# An antibody interface on a HicA toxin

The surface covered by this binder consisted mainly of strands and their connecting loops, with part of a helix at one edge. It belonged to a HicA family addiction module toxin from Thermus, and the binder was an antibody Fv with a heavy and a light chain.

Target sequence: MGRLKRLSGRELRRLLRRHGFAPIKGRGKGSHEVWRNPQGMEVVIAVHDKDIVPIGTLKGILRQAGIPEEEVRQ

Starting binder: VH: EVQLVQSGAEVKKPGESLKISCKGSGYTFTSYSIGWVRQMPGKGLEWMGIIFPKFSQTRYSPSFQGQVTISADKSISTAYLQWSSLKASDTAMYYCARLDVVPDFTAAFVYWGQGTLVTVSS VL: QSVLTQPPSVSGAPGQRVTISCTGSSSISEFYDDVHWYQQLPGTAPKLLIYGDNKRPSGVPDRFSGSKSGTSASLAITGLQSEDEADYYCQSFDIILNSRVFGGGTKLTVL

Here is the predicted structure of the unmutated complex.
């Protein structure tokens, strides 16, 4: 198994958009944002664009989003 | 005519396993997520979890994570709710419902099954 | 208790207007997502009544309306009829729980 690439919050949001997710209710400014896809699956993120997403958090988000870890391997 | 038809009532003993079903018809089953909702006798509605059948992608309420298994067999347009070991506190009505997502990603349960009554008693 | 608080019961006479509130608790201090309303007639499955805060599905009479303001959402029923006697549930998404949540429900009695 290859290691997961470390992603910034900006890179994570871009990944979610590629997979059909969008933030609901525009752009939340709080610590939490909800992203939803056309099938009604939600992912909650709480990372700023410039922050690096912790690996455990990234794995959880990928699982919630249904994104294969292969897309973010080094 | 979208329909969700659930399996019939169940009377079980504590410790037994159970798998109840929700069959969708009148639409493309793999295009919509199916949610499960519990209603204990005399109580309100509780969201249990959801499955998108095309990829077997699931999400559980924290209260039900690890307590039930949600699955689907897309070849027969059927979603399932399953217990490995029933408890008396699982006595409730269980509904399946189709989640519809409209523009702006508003997501609501539009179509509901008729419910499956599960009674767990010695 | 429930993240979304509803009064346990409300009542009104035929023809009157009633409202049912839905208020977020500490984990929903302000509604992030839309609020939906479901009607459950005695002995039946729930039925979608209002979605997206204030939209009616086809077949729901315009005497049912919804609204939302910050921490509170409301279902209004005008021209109350005996067939409106039911339980009513609000529903939204709780970002802290990362979960859909229903309100505790409100029993409407028509006097």
């Amino acid at each position: 198994m290859g290691r997961l690439k470390r992603l910034s919050g900006r890179e994570l949001r871009r990944l979610l958009r590629r997979h059909g997710f969008a933030p609901i209710k525009g752009r939340g400014k709080g610590s939490h944002e909800v992203w939803r896809n056309p099938q009604g699956m939600e992912v909650v993120i709480a990372v700023h664009d410039k922050d690096i997403v912790p690996i455990g958090t990234l794995k959880g988000i990928l699982r919630q989003a249904g994104i294969p870890e292969e897309e973010v391997r080094q | 005519e979208v329909q969700l038809v659930q399996s019939g009532a169940e009377v079980k003993k504590p410790g037994e396993s159970l798998k109840i079903s929700c069959k969708g018809s009148g639409y493309t089953f793999t295009s919509y997520s199916i949610g499960w909702v519990r209603q204990m006798p005399g109580k309100g509605l509780e969201w249990m979890g959801i499955i998108f059948p095309k990829f077997s992608q699931t999400r559980y309420s924290p209260s039900f994570q690890g307590q039930v298994t949600i699955s689907a067999d897309k070849s027969i347009s059927t979603a399932y709710l399953q217990w490995s070991s029933l408890k008396a506190s699982d006595t409730a009505m269980y509904y399946c419902a189709r989640l519809d997502v409209v523009p702006d990603f508003t997501a609501a349960f539009v179509y509901w099954g008729q419910g499956t009554l599960v009674t767990v008693s010695s | 208790q429930s993240v979304l608080t509803q009064p346990p019961s409300v009542s009104g006479a035929p023809g009157q207007r009633v409202t049912i509130s839905c208020t977020g608790s500490s984990s929903i201090s302000e509604f992030y997502d839309d609020v939906h309303w479901y009607q459950q007639l005695p002995g039946t499955a729930p039925k979608l009544l209002i979605y997206g805060d204030n939209k009616r599905p086809s077949g729901v009479p315009d005497r049912f309306s919804g609204s939302k303001s910050g921490t509170s959402a409301s279902l209004a029923i005008t021209g109350l009829q005996s067939e409106d006697e039911a339980d009513y549930y609000c529903q939204s998404f709780d970002i802290i729980l990362n979960s859909r949540v229903f309100g505790g429900g409100t029993k409407l009695t028509v006097l």

All structures and binding outcomes here were computed, and none was measured. Residues are numbered sequentially along each chain, rather than by an antibody convention. Binder residues are always marked heavy or light, and unmarked residues belong to the target. Each design was built on the best one so far, called the parent sequence.

## Around the P38–M41 turn and its flanking strands

The first design combined heavy V101W with light Y32F, I96F and R100K. Heavy V101 had rested on P38 and Q39, while light I96 had no regular partner. Light Y32 had touched I24, G28, E33 and V34, hydrogen-bonding to the V34 backbone. Light R100 had bonded to the G40 backbone and formed a salt bridge with E42.

Here the mutations sharply lowered predicted binding, and no reliable pose emerged. Crowding by tryptophan or loss of polar contacts may have contributed, but the effects could not be separated.

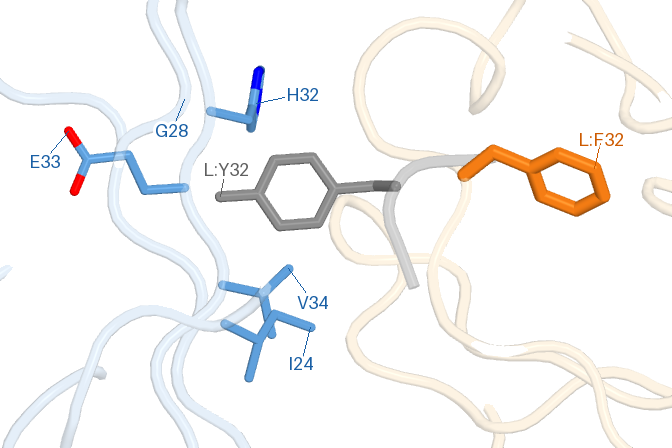
Light Y32F is overlaid on the parent pose near target I24, E33 and V34, with the old side chain gray, the new one orange and the target residues blue. Here and below, any dashes link polar atoms that lie close in one sampled model; only those that persist from model to model count as bonds in the text.

The next design carried heavy Q57S, R59M and V101Q with light D34E. Heavy Q57 had touched M41 and bonded to the backbone of Q64 and A65, and heavy R59 to that of E42 and Q64. Heavy V101 had lain on the turn, while light D34 had no stable contact.

For this variant, predicted affinity declined steeply, and the binder could not be placed with confidence. Serine's short reach and methionine's lack of side-chain donors may have cost those backbone bonds.

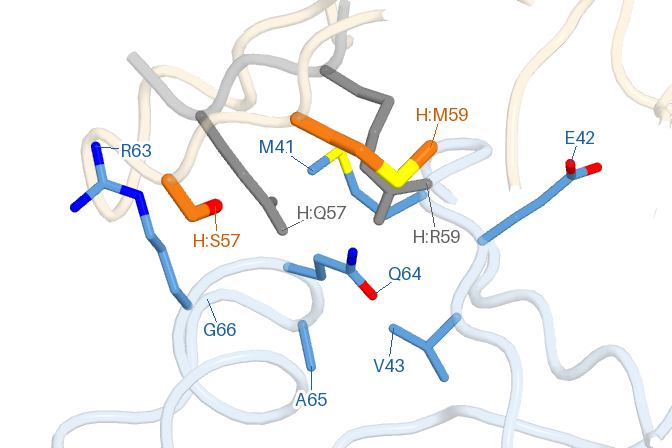
Heavy Q57S and R59M are shown with target M41, E42, Q64 and A65.

Heavy F52Y added a hydroxyl to a CDR-H2 ring that had leaned on Q39. Placed in the parent sequence, it seemed favorable to modelled binding and was carried forward.

Tyrosine covered Q39, G40 and M41 and hydrogen-bonded to the G40 backbone. Nearby, heavy F55 gained contact with Q39 and M41 as heavy I50 left M41. A ring with a polar tip probably suited a turn offering both packing surface and exposed backbone.

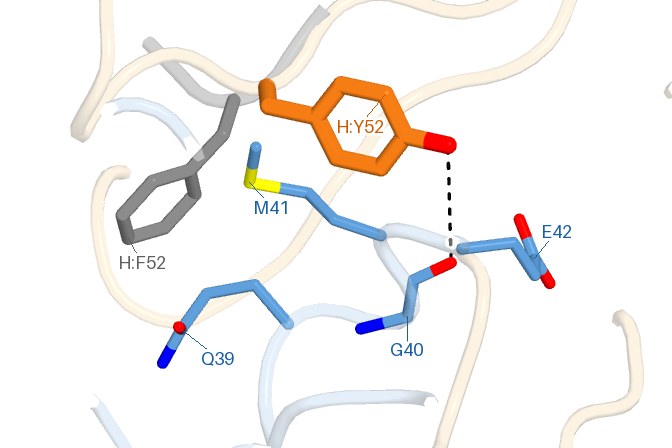
Heavy F52Y is shown with target Q39, G40 and M41.

Heavy R59Y replaced the CDR-H2 arginine that had bonded to the E42 and Q64 backbone. The model suggested that this greatly hindered recognition of the target. Tyrosine held no lasting contact, probably because a rigid ring could not reproduce arginine's flexible reach and multiple donors.

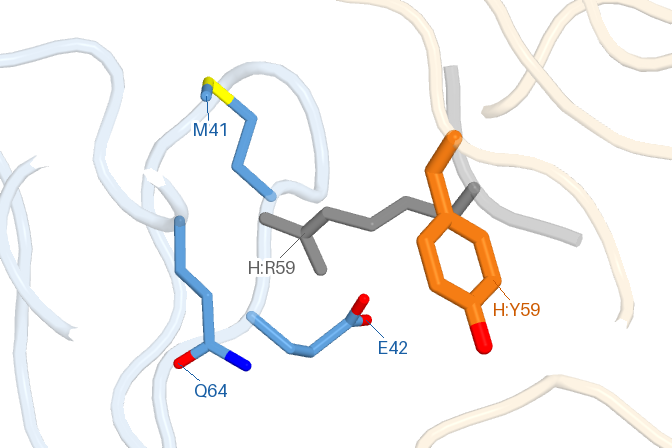
Heavy R59Y is shown with target M41, E42 and Q64.

Heavy A107W enlarged a CDR-H3 residue that had sat against R36. With this mutation, predicted binding suffered badly. No dependable pose was found, so the explanation remained an inference: a space that fitted a methyl group may have had no room for an indole.

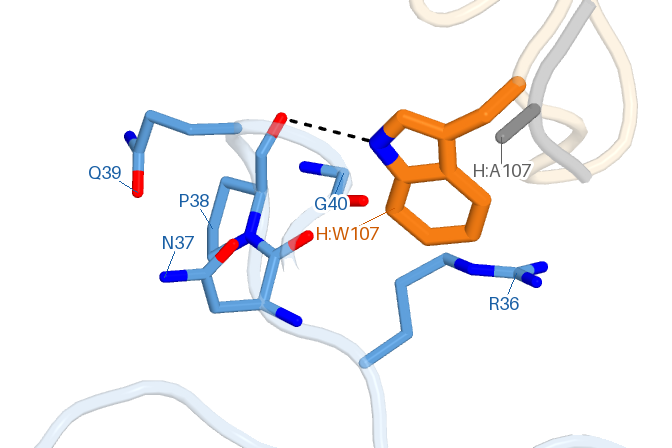
Heavy A107W is shown with target R36 through G40.

Heavy P53L, F55Y and Q57I were then combined with light F93L. Heavy P53 had lacked a regular partner, heavy F55 had covered Q39 and M41, and heavy Q57 had touched M41 and bonded to the R63 backbone. Light F93, in CDR-L3, had rested on V34 and E42.

Once these were introduced, the predicted interaction strengthened, and this design became the parent sequence. Heavy Y55, heavy I57 and light L93 kept their predecessors' packing partners, while the backbones of heavy L53 and heavy S31 gained bonds to Q39. Heavy R59 traded its backbone partners for R63. Replacing proline may have let the loop settle around Q39, although no single mutation could be credited.

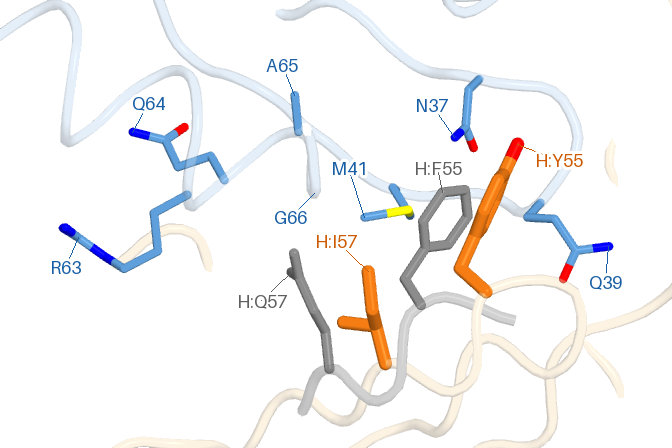
Heavy F55Y and Q57I are shown with target Q39, M41 and R63.

## CDR-L1, CDR-H1 and their neighbors

Light E30Q removed a charge from a CDR-L1 residue with no consistent target contact. Here the mutation kept predicted binding about steady and was not retained. Glutamine only grazed K29 and G30, and the salt bridges from light D34 and light D53 to K25 disappeared, suggesting that they contributed little overall.

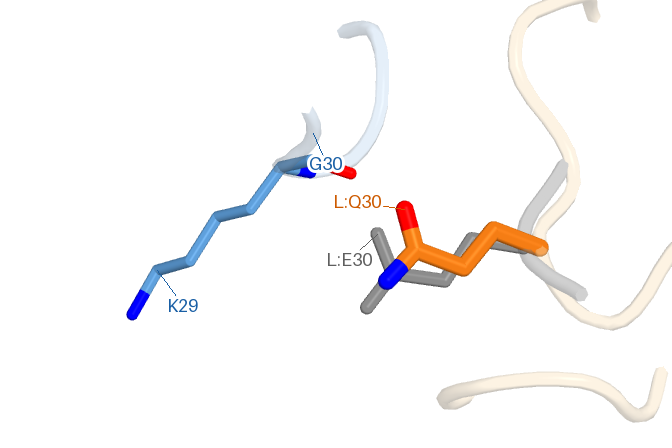
Light E30Q is shown with target K29 and G30.

Another design combined heavy Y32F, S33T, Y55F and V101S. Heavy Y32 had brushed Q39, and heavy S33 had bonded to both its side chain and backbone. Heavy Y55 had covered Q39 and M41, and heavy V101 had met P38.

For this variant, computed affinity fell sharply. Neither phenylalanine held a contact, the threonine and serine merely skimmed the turn, and heavy S31 lost its bond to Q39. A loosened grip on the turn was the likely collective cause.

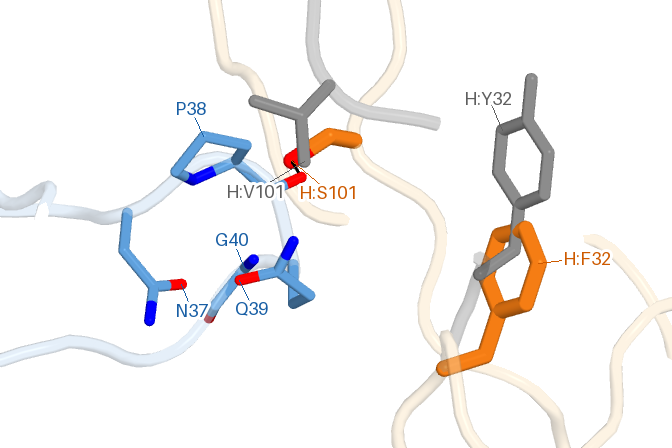
Heavy V101S and Y32F are shown with target N37 through G40.

Heavy S31H changed a CDR-H1 residue whose backbone had bonded to Q39. In the parent sequence, it appeared largely inconsequential for predicted binding and was not kept. Histidine made the same bond, presumably because a main-chain contact depended little on the side chain.

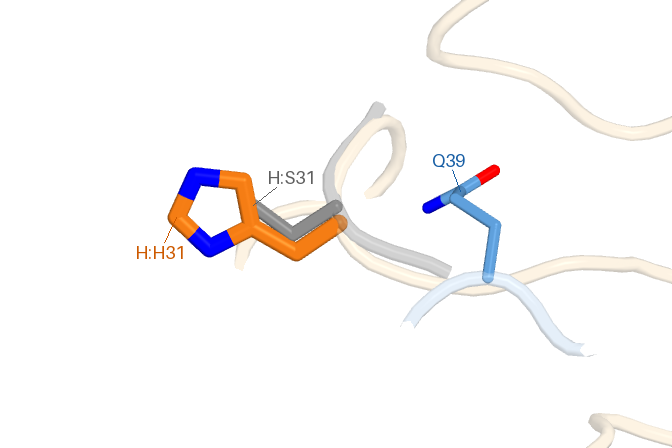
Heavy S31H is shown with target Q39.

## The face around I24, R36 and V44

Heavy Y52F was joined by light D33L, D34N and R100T. Heavy Y52 had spanned Q39 to M41. Light D33 had touched I24 and paired with R36, light D34 had paired with K25, and light R100 had engaged E42 and the G40 backbone.

The model suggested that this set severely hindered recognition, and it gave no trustworthy pose. Removing the charged partners of R36 and E42 was a plausible cause, though the tyrosine hydroxyl was lost at the same time.

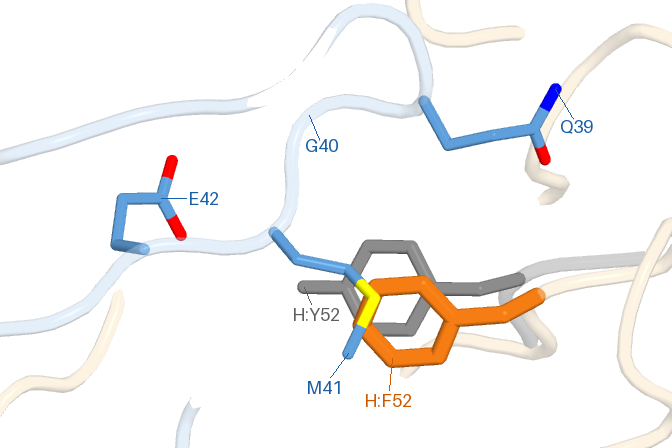
Heavy Y52F is overlaid on the parent pose near target Q39 through E42.

Heavy Y55F, I57N and F105V came with light Y32G. Heavy Y55 had touched Q39 and shared M41 with heavy I57. Heavy F105 had stretched across A22, R36, N37 and P38, its backbone bonding to R36, and light Y32 had rested on G30 and H32.

In this case, predicted binding suffered greatly, and the pose shifted. Heavy F55 retained M41, but the other new residues made only glancing contacts, heavy V105 with I24 and R36. The loss of broad aromatic surfaces may have unseated the binder.

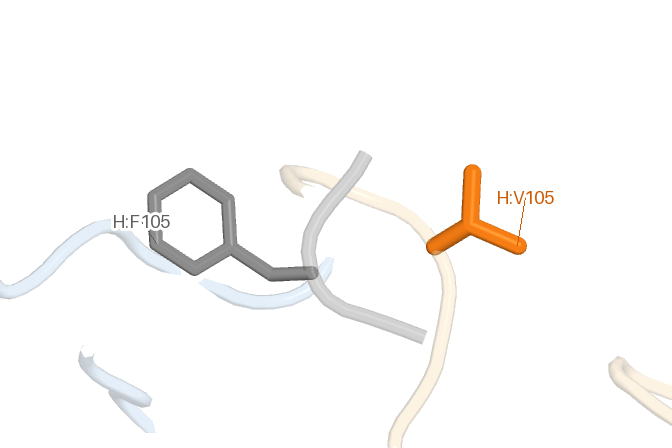
Heavy F105V is shown with the parent binder laid onto the variant's pose.

Light Y32F, P57A, I95V and N98Q were tested together. Light Y32 had contacted G30 and H32, light P57 had no regular partner, and light I95 had touched H32 and V44. Light N98 had bonded to Q64 and the E42 backbone.

Once they were introduced, the modelled interaction weakened. Light F32 only brushed R27 and G28, and light V95 kept V44 alone. Light Q98 met V44 and still bonded to Q64, but no longer to E42. Reduced packing around target H32 may have contributed.

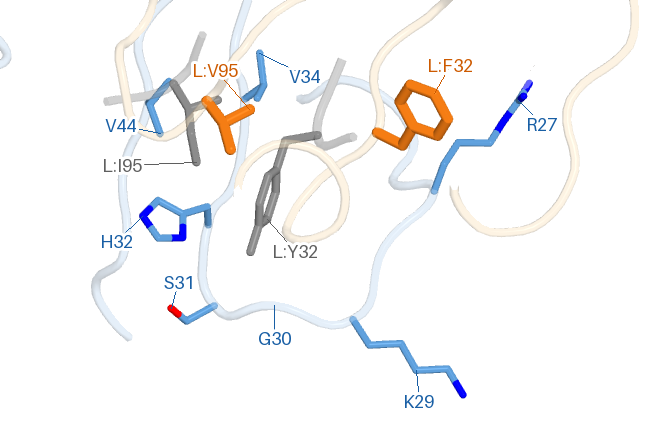
Light Y32F and I95V are shown with target R27, G30, H32 and V44.

## The strand residues M41, E42 and V34

Heavy I57L moved the branch point of a side chain lying on M41. Here predicted binding stayed about level, and the parent sequence was kept. Leucine only skimmed M41 and G66, while light D34 switched from K25 to R27. The exact shape at this position seemed to matter little.

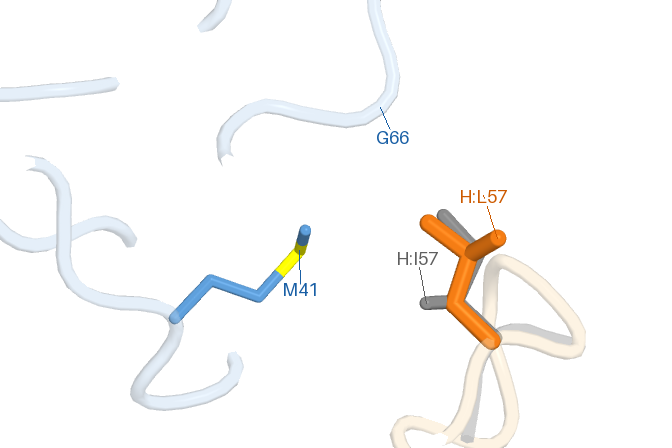
Heavy I57L is shown with target M41 and G66.

Heavy T30D, Y52M and A107Q were combined with light E30D. Heavy T30 had grazed Q39, heavy Y52 had covered Q39 to M41, and heavy A107 had met R36. Light E30 had no stable partner.

For this variant, expected affinity declined markedly, and the pose was left uncertain. Losing the ring on the turn or crowding R36 could have been responsible, but neither was isolated.

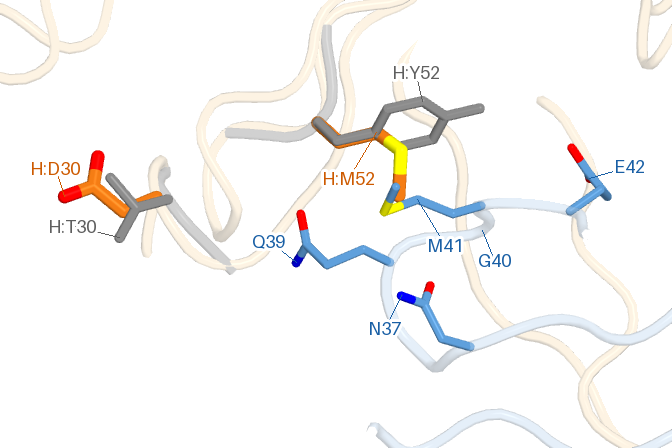
Heavy Y52M and T30D are overlaid on the parent pose near target Q39, G40 and M41.

Light L93N put an amide in place of the similarly sized leucine that had packed against V34 and E42. In the parent sequence, it appeared strongly unfavorable to predicted binding.

Asparagine hydrogen-bonded to E42 but gave up the packing. Elsewhere, heavy F105 lost P38 and light Y32 lost G30 and H32. Since both phenylalanine and leucine had packed here, the site probably needed nonpolar surface more than another hydrogen bond.

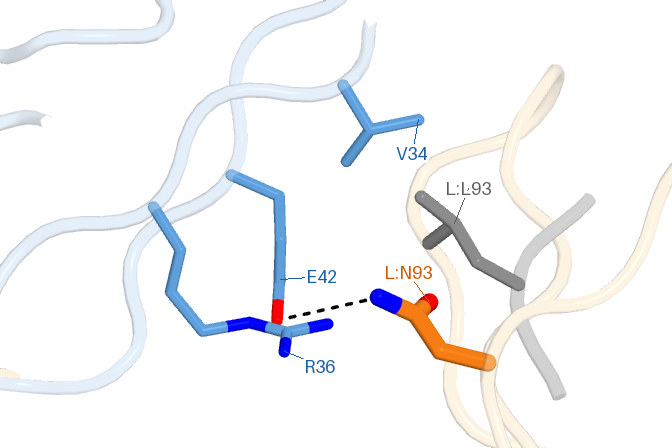
Light L93N is shown with target V34, R36 and E42.

## The whole interface

The best design carried heavy F52Y, P53L, F55Y and Q57I with light F93L. It was predicted to bind far better than the starting binder, with a confidently modelled interface.

Final binder: VH: EVQLVQSGAEVKKPGESLKISCKGSGYTFTSYSIGWVRQMPGKGLEWMGIIYLKYSITRYSPSFQGQVTISADKSISTAYLQWSSLKASDTAMYYCARLDVVPDFTAAFVYWGQGTLVTVSS VL: QSVLTQPPSVSGAPGQRVTISCTGSSSISEFYDDVHWYQQLPGTAPKLLIYGDNKRPSGVPDRFSGSKSGTSASLAITGLQSEDEADYYCQSLDIILNSRVFGGGTKLTVL

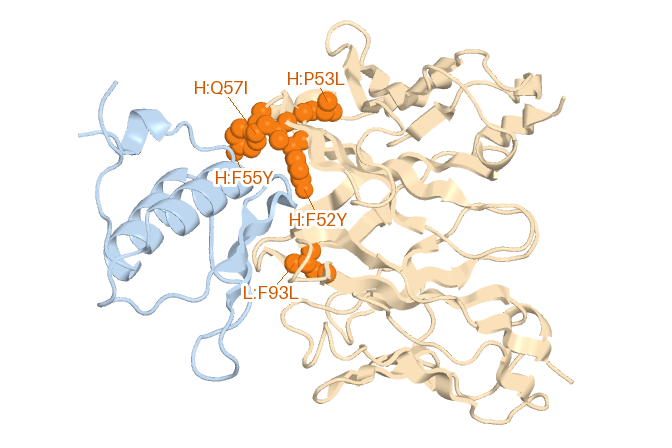
The final complex shows the target in pale blue and the binder in pale orange, with side chains changed from the start as orange spheres.

The predictions favored a close wrap around the P38–M41 turn. The clearest gain came from tyrosine at heavy 52. Around it, heavy S33 and the nearby loop backbones hydrogen-bonded to Q39, while an aromatic ring at heavy 55 and isoleucine or leucine at heavy 57 faced M41. Single mutations also supported arginine at heavy 59 for reaching target backbone, a small residue at heavy 107 beside R36, and a hydrophobic residue at light 93 over V34.

Less directly, combined mutations favored keeping valine at heavy 101, the rings of heavy F105 and light Y32, and the salt bridges from light D33 to R36 and light R100 to E42. Heavy 31 and light 30 each tolerated a substitution, and the bridges to K25 seemed dispensable. The changes to avoid, by these predictions, were bulk at heavy 107, a polar residue at light 93, and removal of the central rings and charges.